# Minibinder design against an HTH marR-type domain-containing protein

The target is an HTH marR-type domain-containing protein.

Target sequence: MQELTQQASKIQNQDKRLIVNTMRLANAFYESLAIKFKSFDLSAEQFNVLRILRGQQGKPANMCLIQERMISKTSNTTRLVDKLLAKGLVTRTVCEENRRKIEVCITAKGLELLEQIDPILAQKEAELLSKLSSSDKEHFANQIEHILNHFNT

Starting binder sequence: MSPAARARRARRAALMRQAMRPFAYVFGEDGGGDGLSEADRREIARLRRRFPRLLRRISRDAPPDMDDAEVFRLMMRALFDLLDEYERAQQ

Modelled complex:
């Protein structure tokens, strides 16, 4: 059993180091990808909304669904949708029976924009992970998902 | 100021408070200071005074319509820049 020393900082504990570096990595990934979206006049958060809506395959999404599926829980989904609406990338309708229910769909223009972004994003993602083999990526993904199951239910 | 500006200020203040939790975790504010030299403790104390100032600058300089998630990401970048600084000083 190894005793703690002056060199054993709060960062050198294996569990804390893993958690801190996971936080560091997540922030670095998002920042690197956000740069690519700026050339399309999009934030990473606006892109995330568009991907969620494309996943609806033409069915409208309400604001709760969009918020649930956002990567970041701190995003202001209403404001993001407003910006996308102004760009013609989504449509928004209000339910006649309950005017507080808002339904959002991606437009053809939004789908075309995603088609332009997809290969650029795929290339950047491959670059960010280029030091990992396919087997390494699978093991990493599995371990992350295993940990994430701790927070589900 | 307008109601919109007041609401934005409140949301950004909340983000700054949220960012202080990762700082405390990373730098051992919860009692994880055992084994640190006196010099390390002084440096961490200096960083703890500096970090809120960086957060206020980020909040002030961020465009009014920037999404809260993006603002928080900038705050986390500032935290990890401080951590990089600290780690380099220990090498």
């Amino acid at each position: 059993m190894q005793e703690l020393t002056q060199q054993a900082s709060k960062i050198q504990n294996q569990d804390k180091r893993l958690i801190v570096n996971t936080m560091r990595l997540a922030n670095a990934f998002y920042e690197s990808l956000a740069i690519k979206f700026k050339s399309f006049d999009l934030s990473a958060e606006q892109f995330n909304v568009l991907r969620i809506l494309r996943g609806q395959q033409g069915k409208p999404a309400n604001m709760c669904l969009i918020q649930e599926r956002m990567i970041s829980k701190t995003s202001n989904t209403t404001r993001l949708v407003d910006k996308l609406l102004a760009k013609g990338l989504v449509t928004r309708t209000v339910c006649e029976e309950n005017r507080r229910k808002i339904e959002v769909c991606i437009t053809a223009k939004g789908l075309e924009l995603l088609e332009q972004i997809d290969p650029i994003l795929a290339q950047k993602e491959a670059e960010l992970l280029s030091k990992l083999s396919s087997s390494d990526k699978e093991h990493f993904a599995n371990q992350i998902e295993h940990i994430l199951n701790h927070f589900n239910t | 100021m307008s109601p919109a500006a007041r609401a934005r200020r409140a949301r950004r203040a909340a983000l700054m408070r949220q960012a202080m939790r990762p700082f405390a975790y990373v730098f051992g504010e919860d009692g994880g200071g055992d084994g640190l030299s006196e010099a390390d403790r002084r440096e961490i104390a200096r960083l703890r005074r500096r970090f809120p100032r960086l957060l206020r600058r980020i909040s002030r300089d961020a465009p009014p319509d920037m999404d809260d998630a993006e603002v928080f990401r900038l705050m986390m970048r500032a935290l990890f820049d401080l951590l990089d600084e600290y780690e380099r000083a220990q090498q």

All structures and outcomes described here are predictions from a structural model, and none has been verified by experiment.

## Candidate 1: G35D and D81R

The binder's G35, in a loop, and D81, on helix 3, have no lasting contact with the target. With both changed, the modelled interaction is about as strong as in the starting design, which remains the parent. Neither new charge finds a target partner, which probably explains the result, although binder A69 stops touching target S75.

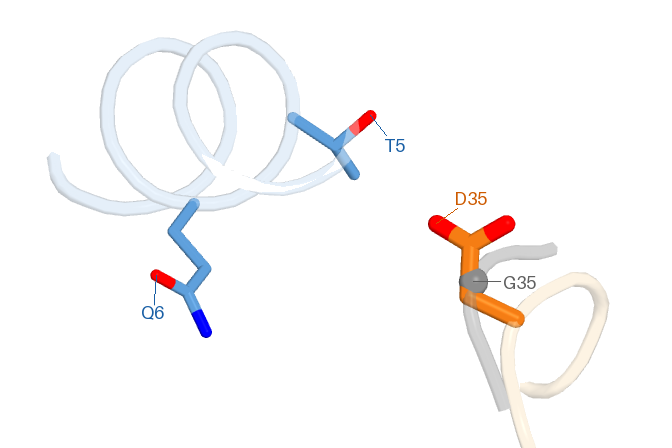
G35D near target T5 and Q6, with the old side chain in gray, the new one in orange and target residues in blue. In every panel, a dashed line is a polar contact in that particular model; the text counts only contacts that most of the models share.

## Candidate 2: F27Y

This change adds a hydroxyl to binder F27, a helix 1 residue that does not consistently touch the target. By the model, the candidate is far less likely to bind, and it is dropped. It has no reliable placement on the target. The contacts do not explain this, though the hydroxyl might disturb the binder's own packing.

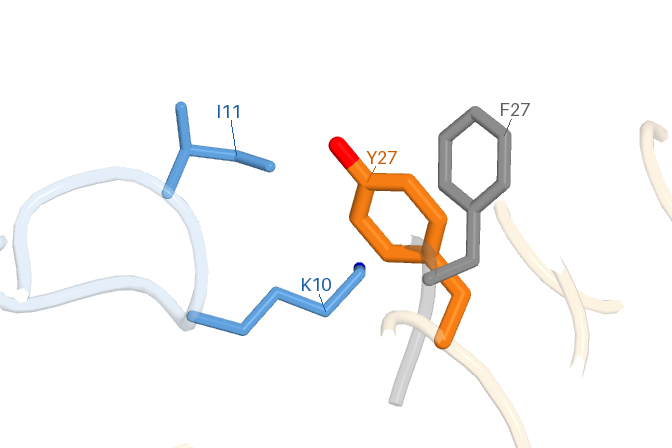
F27Y laid onto the parent's pose, with target K10 and I11.

## Candidate 3: D65E

Binder loop residue D65 rests against target K83 and forms a salt bridge with it. Lengthening it to glutamate is expected to make little difference, so the parent stays. E65 holds K83 through a backbone hydrogen bond instead, and binder E70 gains a salt bridge with target K38. The gains may roughly offset the loss.

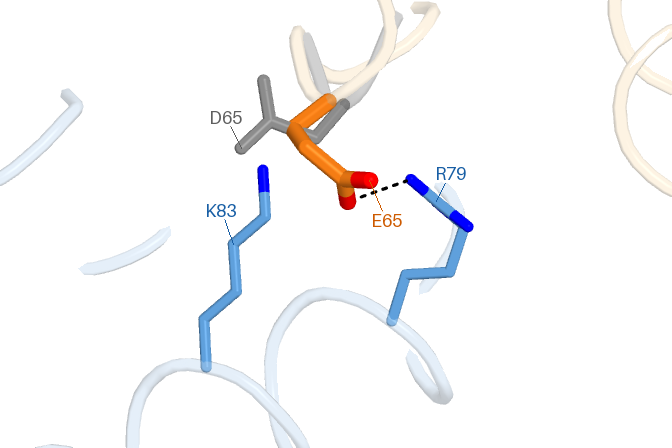
D65E with target R79 and K83.

## Candidate 4: Y25A and R73E

Y25, on binder helix 1, lies across target K16, I19 and V20 and makes a backbone hydrogen bond to K16. R73, on helix 3, touches target Y30 and pairs with target E45. Changing both makes the modelled interface deteriorate sharply, and the pair is set aside. No dependable pose emerges. Removing the aromatic ring plausibly costs important packing, but this candidate cannot separate that from the charge reversal.

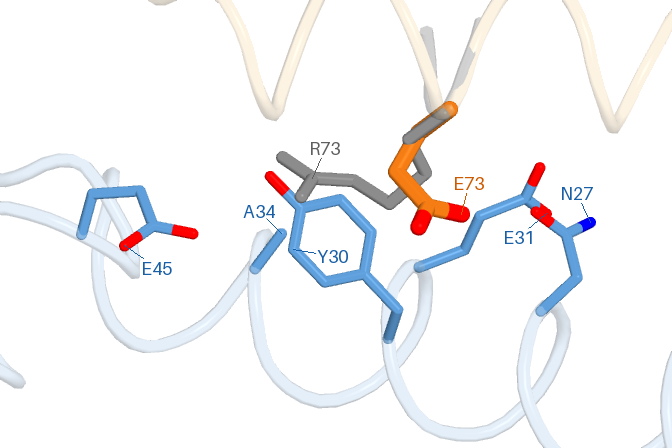
R73E with target N27, Y30, E31 and E45.

## Candidate 5: F27V and E87R

Binder F27 has no regular target partner, while E87, on helix 3, forms a salt bridge with target R24. Together the changes are expected to hurt badly, and neither is kept. The model cannot settle on a bound arrangement. An arginine facing R24 could repel it, and a valine could leave a gap within the binder, so either change may be responsible.

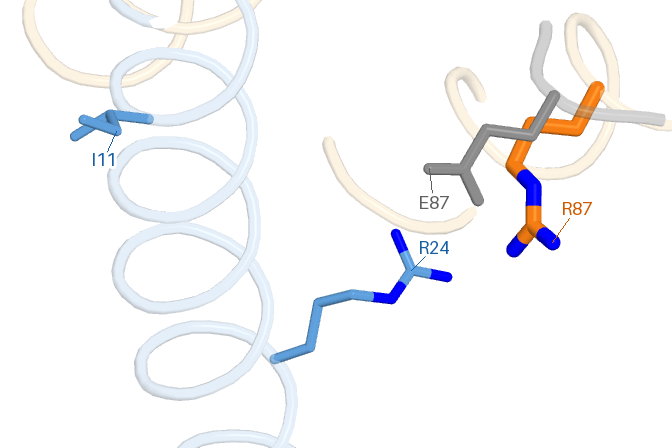
E87R with target I11 and R24.

## Candidate 6: V26A

V26, on binder helix 1, makes a hydrophobic contact with target V20. Trimming it to alanine weakens the modelled interaction, and the parent keeps valine. A26 still reaches V20, but the binder shifts and its D67 loses a hydrogen bond to target S75. The branched side chain probably helps seat the binder so that contacts elsewhere line up.

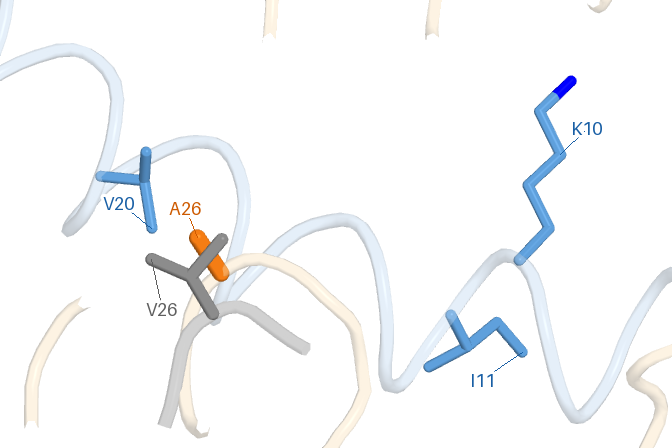
V26A with target K10, I11 and V20.

## Candidate 7: A69Y

A tyrosine replaces the small A69, which sits on binder helix 3 against target E45 and S75. The modelled interface is about as good as before, and the change is not adopted. The ring touches target Y30, E45 and S72, binder R11 meets target R79, and binder D67 trades its hydrogen bond with target S75 for one with S43. Binder D65, however, loses its packing and salt bridge with target K83, so the added bulk seems only to redistribute contacts.

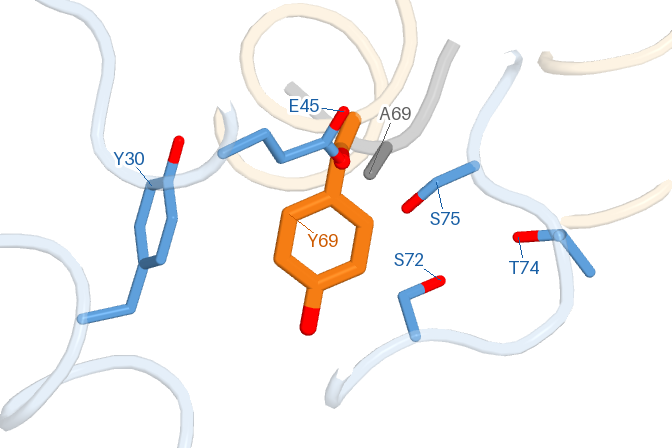
A69Y with target Y30, E45, S72 and S75.

## Candidate 8: R73H

Here binder R73 changes alone, giving up the long side chain that touches target Y30 and forms a salt bridge with target E45. The modelled interface improves, and this candidate becomes the parent. H73 hydrogen-bonds to target N27 and nestles against N27, Y30 and E31. A shorter polar side chain that engages N27 appears to suit this site better than the ion pair does.

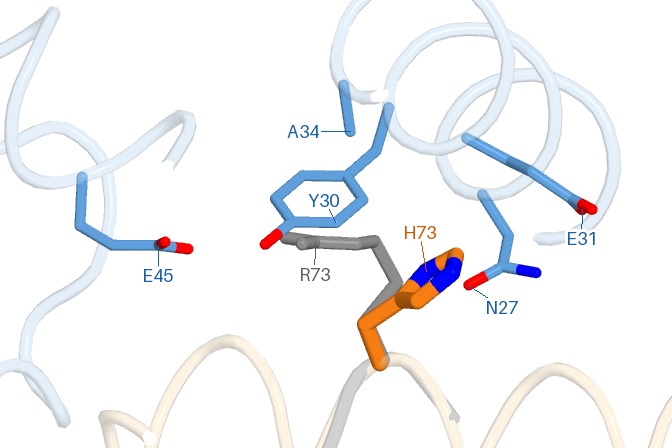
R73H with target N27, Y30, E31 and E45.

## Candidate 9: A10R, P22N and G33N

On binder helix 1, P22 only grazes target M23 and A10 has no stable target contact; neither does G33, in the following loop. The three changes together are expected to help, and all pass into the new parent.

R10 stays unengaged, N22 still grazes M23, and N33 brushes target K16. Elsewhere, binder D30 gains a salt bridge with K16, and binder H73 adds a backbone hydrogen bond to target N27. Replacing a flexible glycine may position the loop for D30, but no single change can be credited.

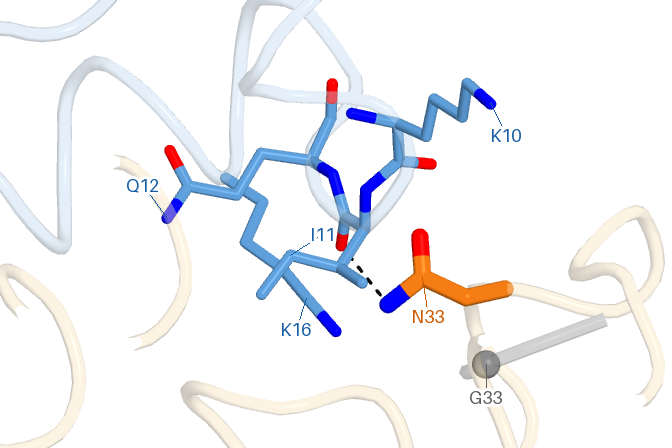
G33N with target K10, I11, Q12 and K16.

## Candidate 10: A45R and D61E

A45 and D61 both belong to binder helix 2, and neither holds a contact with the target. By the model, this candidate is about as likely to bind as the parent, which is retained. R45 and E61 also stay out of the interface, so their charge and length probably matter little to the target.

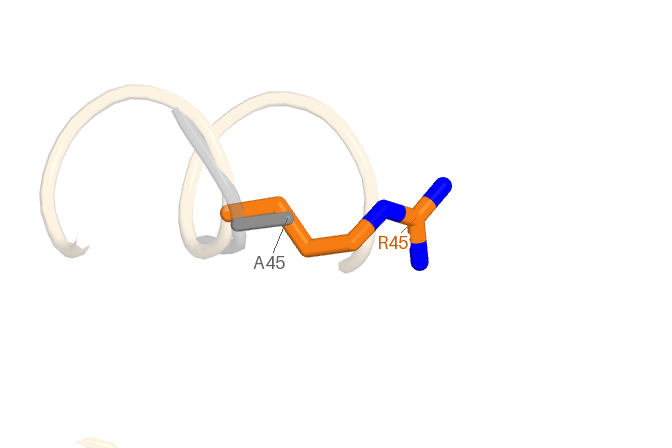
A45R, with no target residue close enough to be drawn.

## Candidate 11: L47Y and S59I

These changes enlarge binder L47 and S59, two helix 2 residues without regular target partners. The modelled interaction is essentially unchanged, and the parent stands. Neither new side chain engages the target. Binder D68 loses contact with target T74 and binder H73 loses its backbone hydrogen bond to target N27, apparently at little cost.

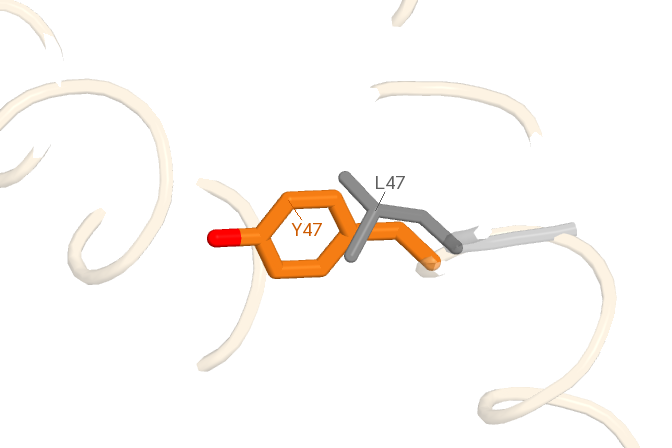
L47Y, with no target residue near enough to show.

## Candidate 12: F80Q and R88Q

On binder helix 3, F80 presses against target M23, R24 and N27, whereas R88 has no persistent target contact. With glutamine at both positions, the modelled interaction gets much weaker, and the candidate is discarded.

Q80 touches R24 and hydrogen-bonds to N27, and binder M76 gains a backbone hydrogen bond to N27. However, position 80 no longer covers M23, and binder Y25 and V26 both come away from target V20. The likely cause is lost hydrophobic packing that new hydrogen bonds cannot replace, although F80Q is not tested alone.

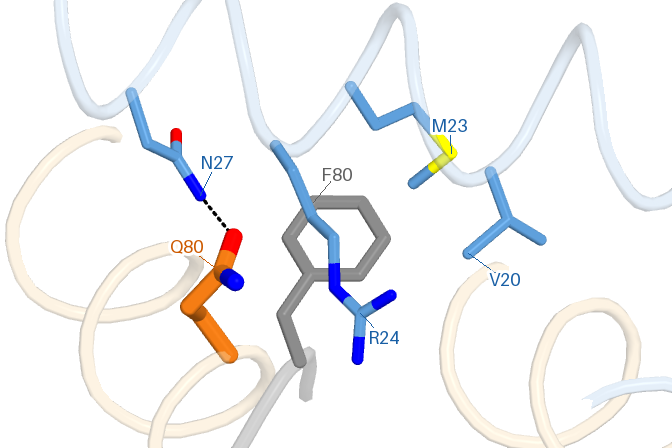
F80Q with target V20, M23, R24 and N27.

## Candidate 13: Q18R and H73E

Q18, on binder helix 1, makes no sustained target contact. Binder H73 lies against target N27, Y30 and E31, with side-chain and backbone hydrogen bonds to N27. The model finds this candidate more likely to bind, making it the new parent.

E73 keeps both hydrogen bonds and the Y30 contact, while R18 just reaches target T74. Glutamate may be a good acceptor for the N27 amide, but the contacts do not show which change brings the gain. Its acceptance here suggests that Y25A is the main problem in candidate 4.

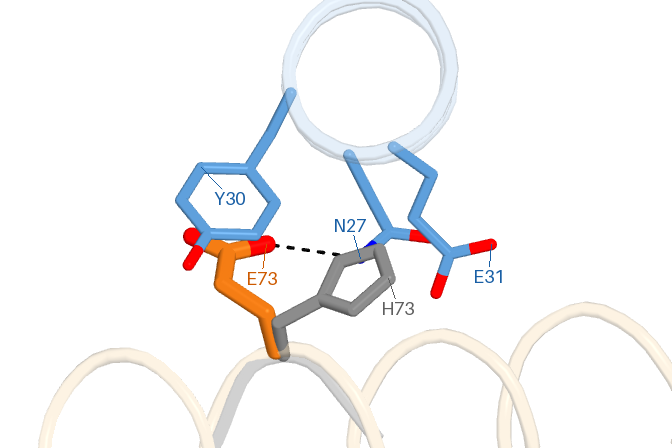
H73E with target N27, Y30 and E31.

## Candidate 14: F80L, L83Y and Y86Q

All three positions lie on binder helix 3: F80 covers target M23, R24 and N27, L83 leans on target R24, and Y86 touches target I11. The combination is expected to hurt greatly and is not carried forward. The binder's placement becomes too uncertain to assign contacts. Shrinking one side chain, enlarging another and making a third more polar probably spoils the fit of this helix face, though the share of each is unknown.

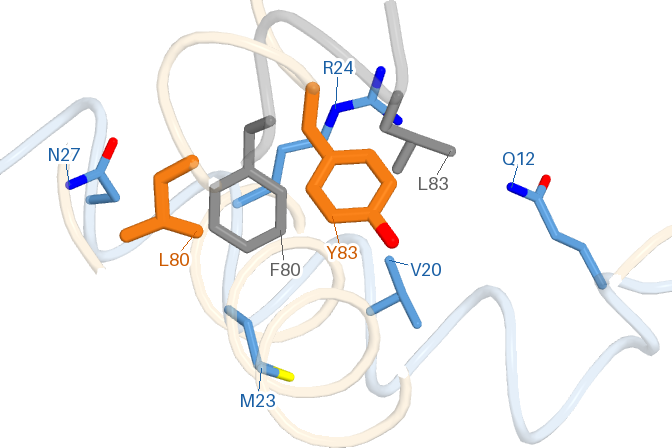
F80L and L83Y laid onto the parent's pose, with target V20, M23, R24 and N27.

## Candidate 15: Y25R, D67S and E87D

Binder Y25 covers target K16, I19 and V20, and binder E87 pairs with target R24. Binder loop residue D67 fits against target E45, S75 and L80, hydrogen-bonding to S75 and the backbone of N76 despite the like charge of E45.

The modelled interface deteriorates severely, so the parent is kept. No trustworthy pose remains. Arginine would put a positive charge beside K16, while the shorter serine and aspartate may fall short of their partners. Any of these could contribute.

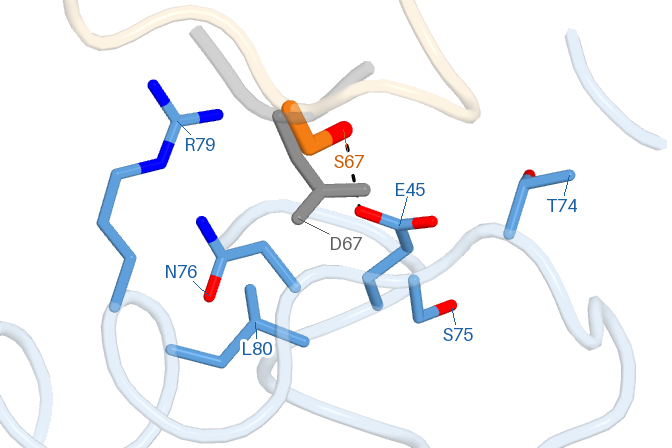
D67S with target E45, S75, N76 and L80.

## Candidate 16: Y25V

Binder Y25 now changes alone, exchanging the ring that spans target K16, I19 and V20 for a small hydrophobic group. Binding becomes less likely by the model, and tyrosine stays. V25 preserves the backbone hydrogen bond to K16 but none of the packing. The binder also moves, and its Y86 leaves target I11. Hydrophobic character alone seems insufficient without the ring's reach and breadth.

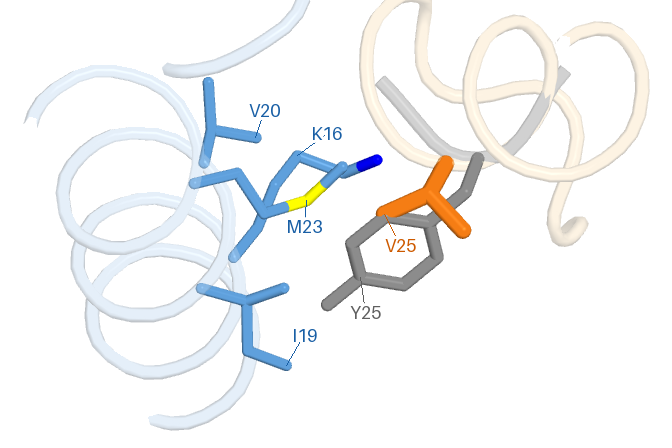
Y25V with target K16, I19, V20 and M23.

## Candidate 17: L36Y and E73Y

Binder loop residue L36 touches target I11, while binder E73 hydrogen-bonds to target N27 and rests on target Y30. Tyrosine at both positions makes the modelled interaction weaker, and neither change is kept.

Y36 still meets I11. Y73 contacts target N27, Y30 and E31 but retains only the backbone hydrogen bond to N27, and binder R77 loses its packing against E31. The missing side-chain hydrogen bond is a plausible cause, although L36Y may contribute.

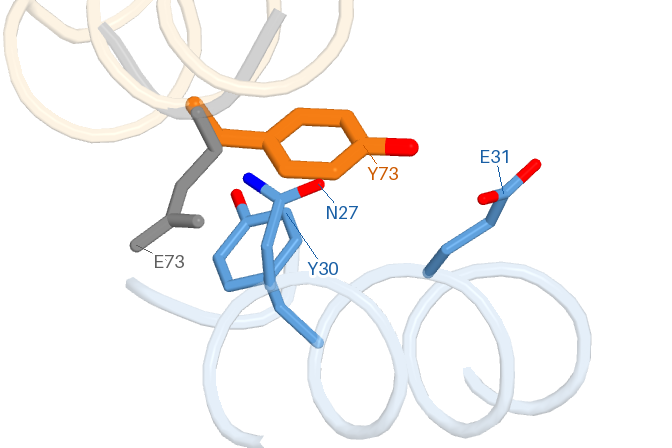
E73Y with target N27, Y30 and E31.

## The final design: A10R, Q18R, P22N, G33N and R73E

Candidate 13 is the best overall and, by the model, is far more likely to bind than the starting design. Its interface is predicted with confidence.

Final binder sequence: MSPAARARRRRRAALMRRAMRNFAYVFGEDGGNDGLSEADRREIARLRRRFPRLLRRISRDAPPDMDDAEVFELMMRALFDLLDEYERAQQ

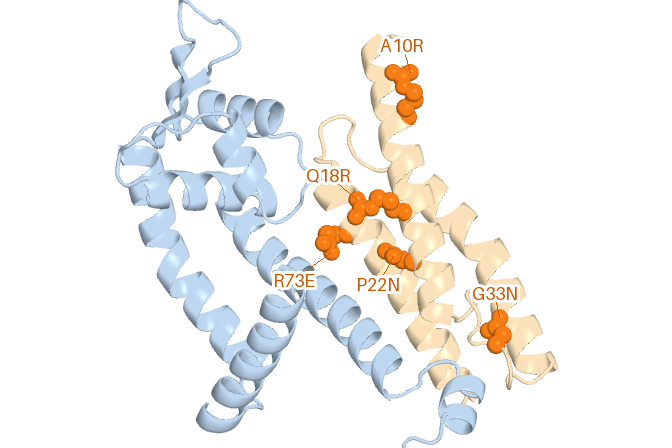
The whole final complex, with the target in pale blue, the binder in pale orange and side chains that differ from the start as orange spheres.

## What this target wants from a binder

The predictions favor broad hydrophobic cover of the target helix that carries I19, V20 and M23. On the binder, that means an aromatic ring at position 25, valine rather than alanine at 26, and probably phenylalanine at 80, although the evidence there comes only from combined changes. Binder L83 extends this surface to target R24, and binder L36 and Y86 extend it to target I11.

At binder position 73, the predictions favor a side chain that hydrogen-bonds to target N27, as histidine and glutamate do and arginine and tyrosine here do not. Complementary charges surround these contacts: binder D30 pairs with target K16, binder R77 with target E31, and binder D84 and E87 with target R24. Binder D67 holds the target loop at S75 and N76. The individual worth of these charged residues is untested, while the salt bridge from binder D65 to target K83 appears replaceable.

The model argues against shrinking the central hydrophobic residues or trading them for polar ones. It also suggests caution at binder D67 and E87, and favors keeping F27 even without a regular target contact. The changes tried on binder helix 2 offer no predicted gain.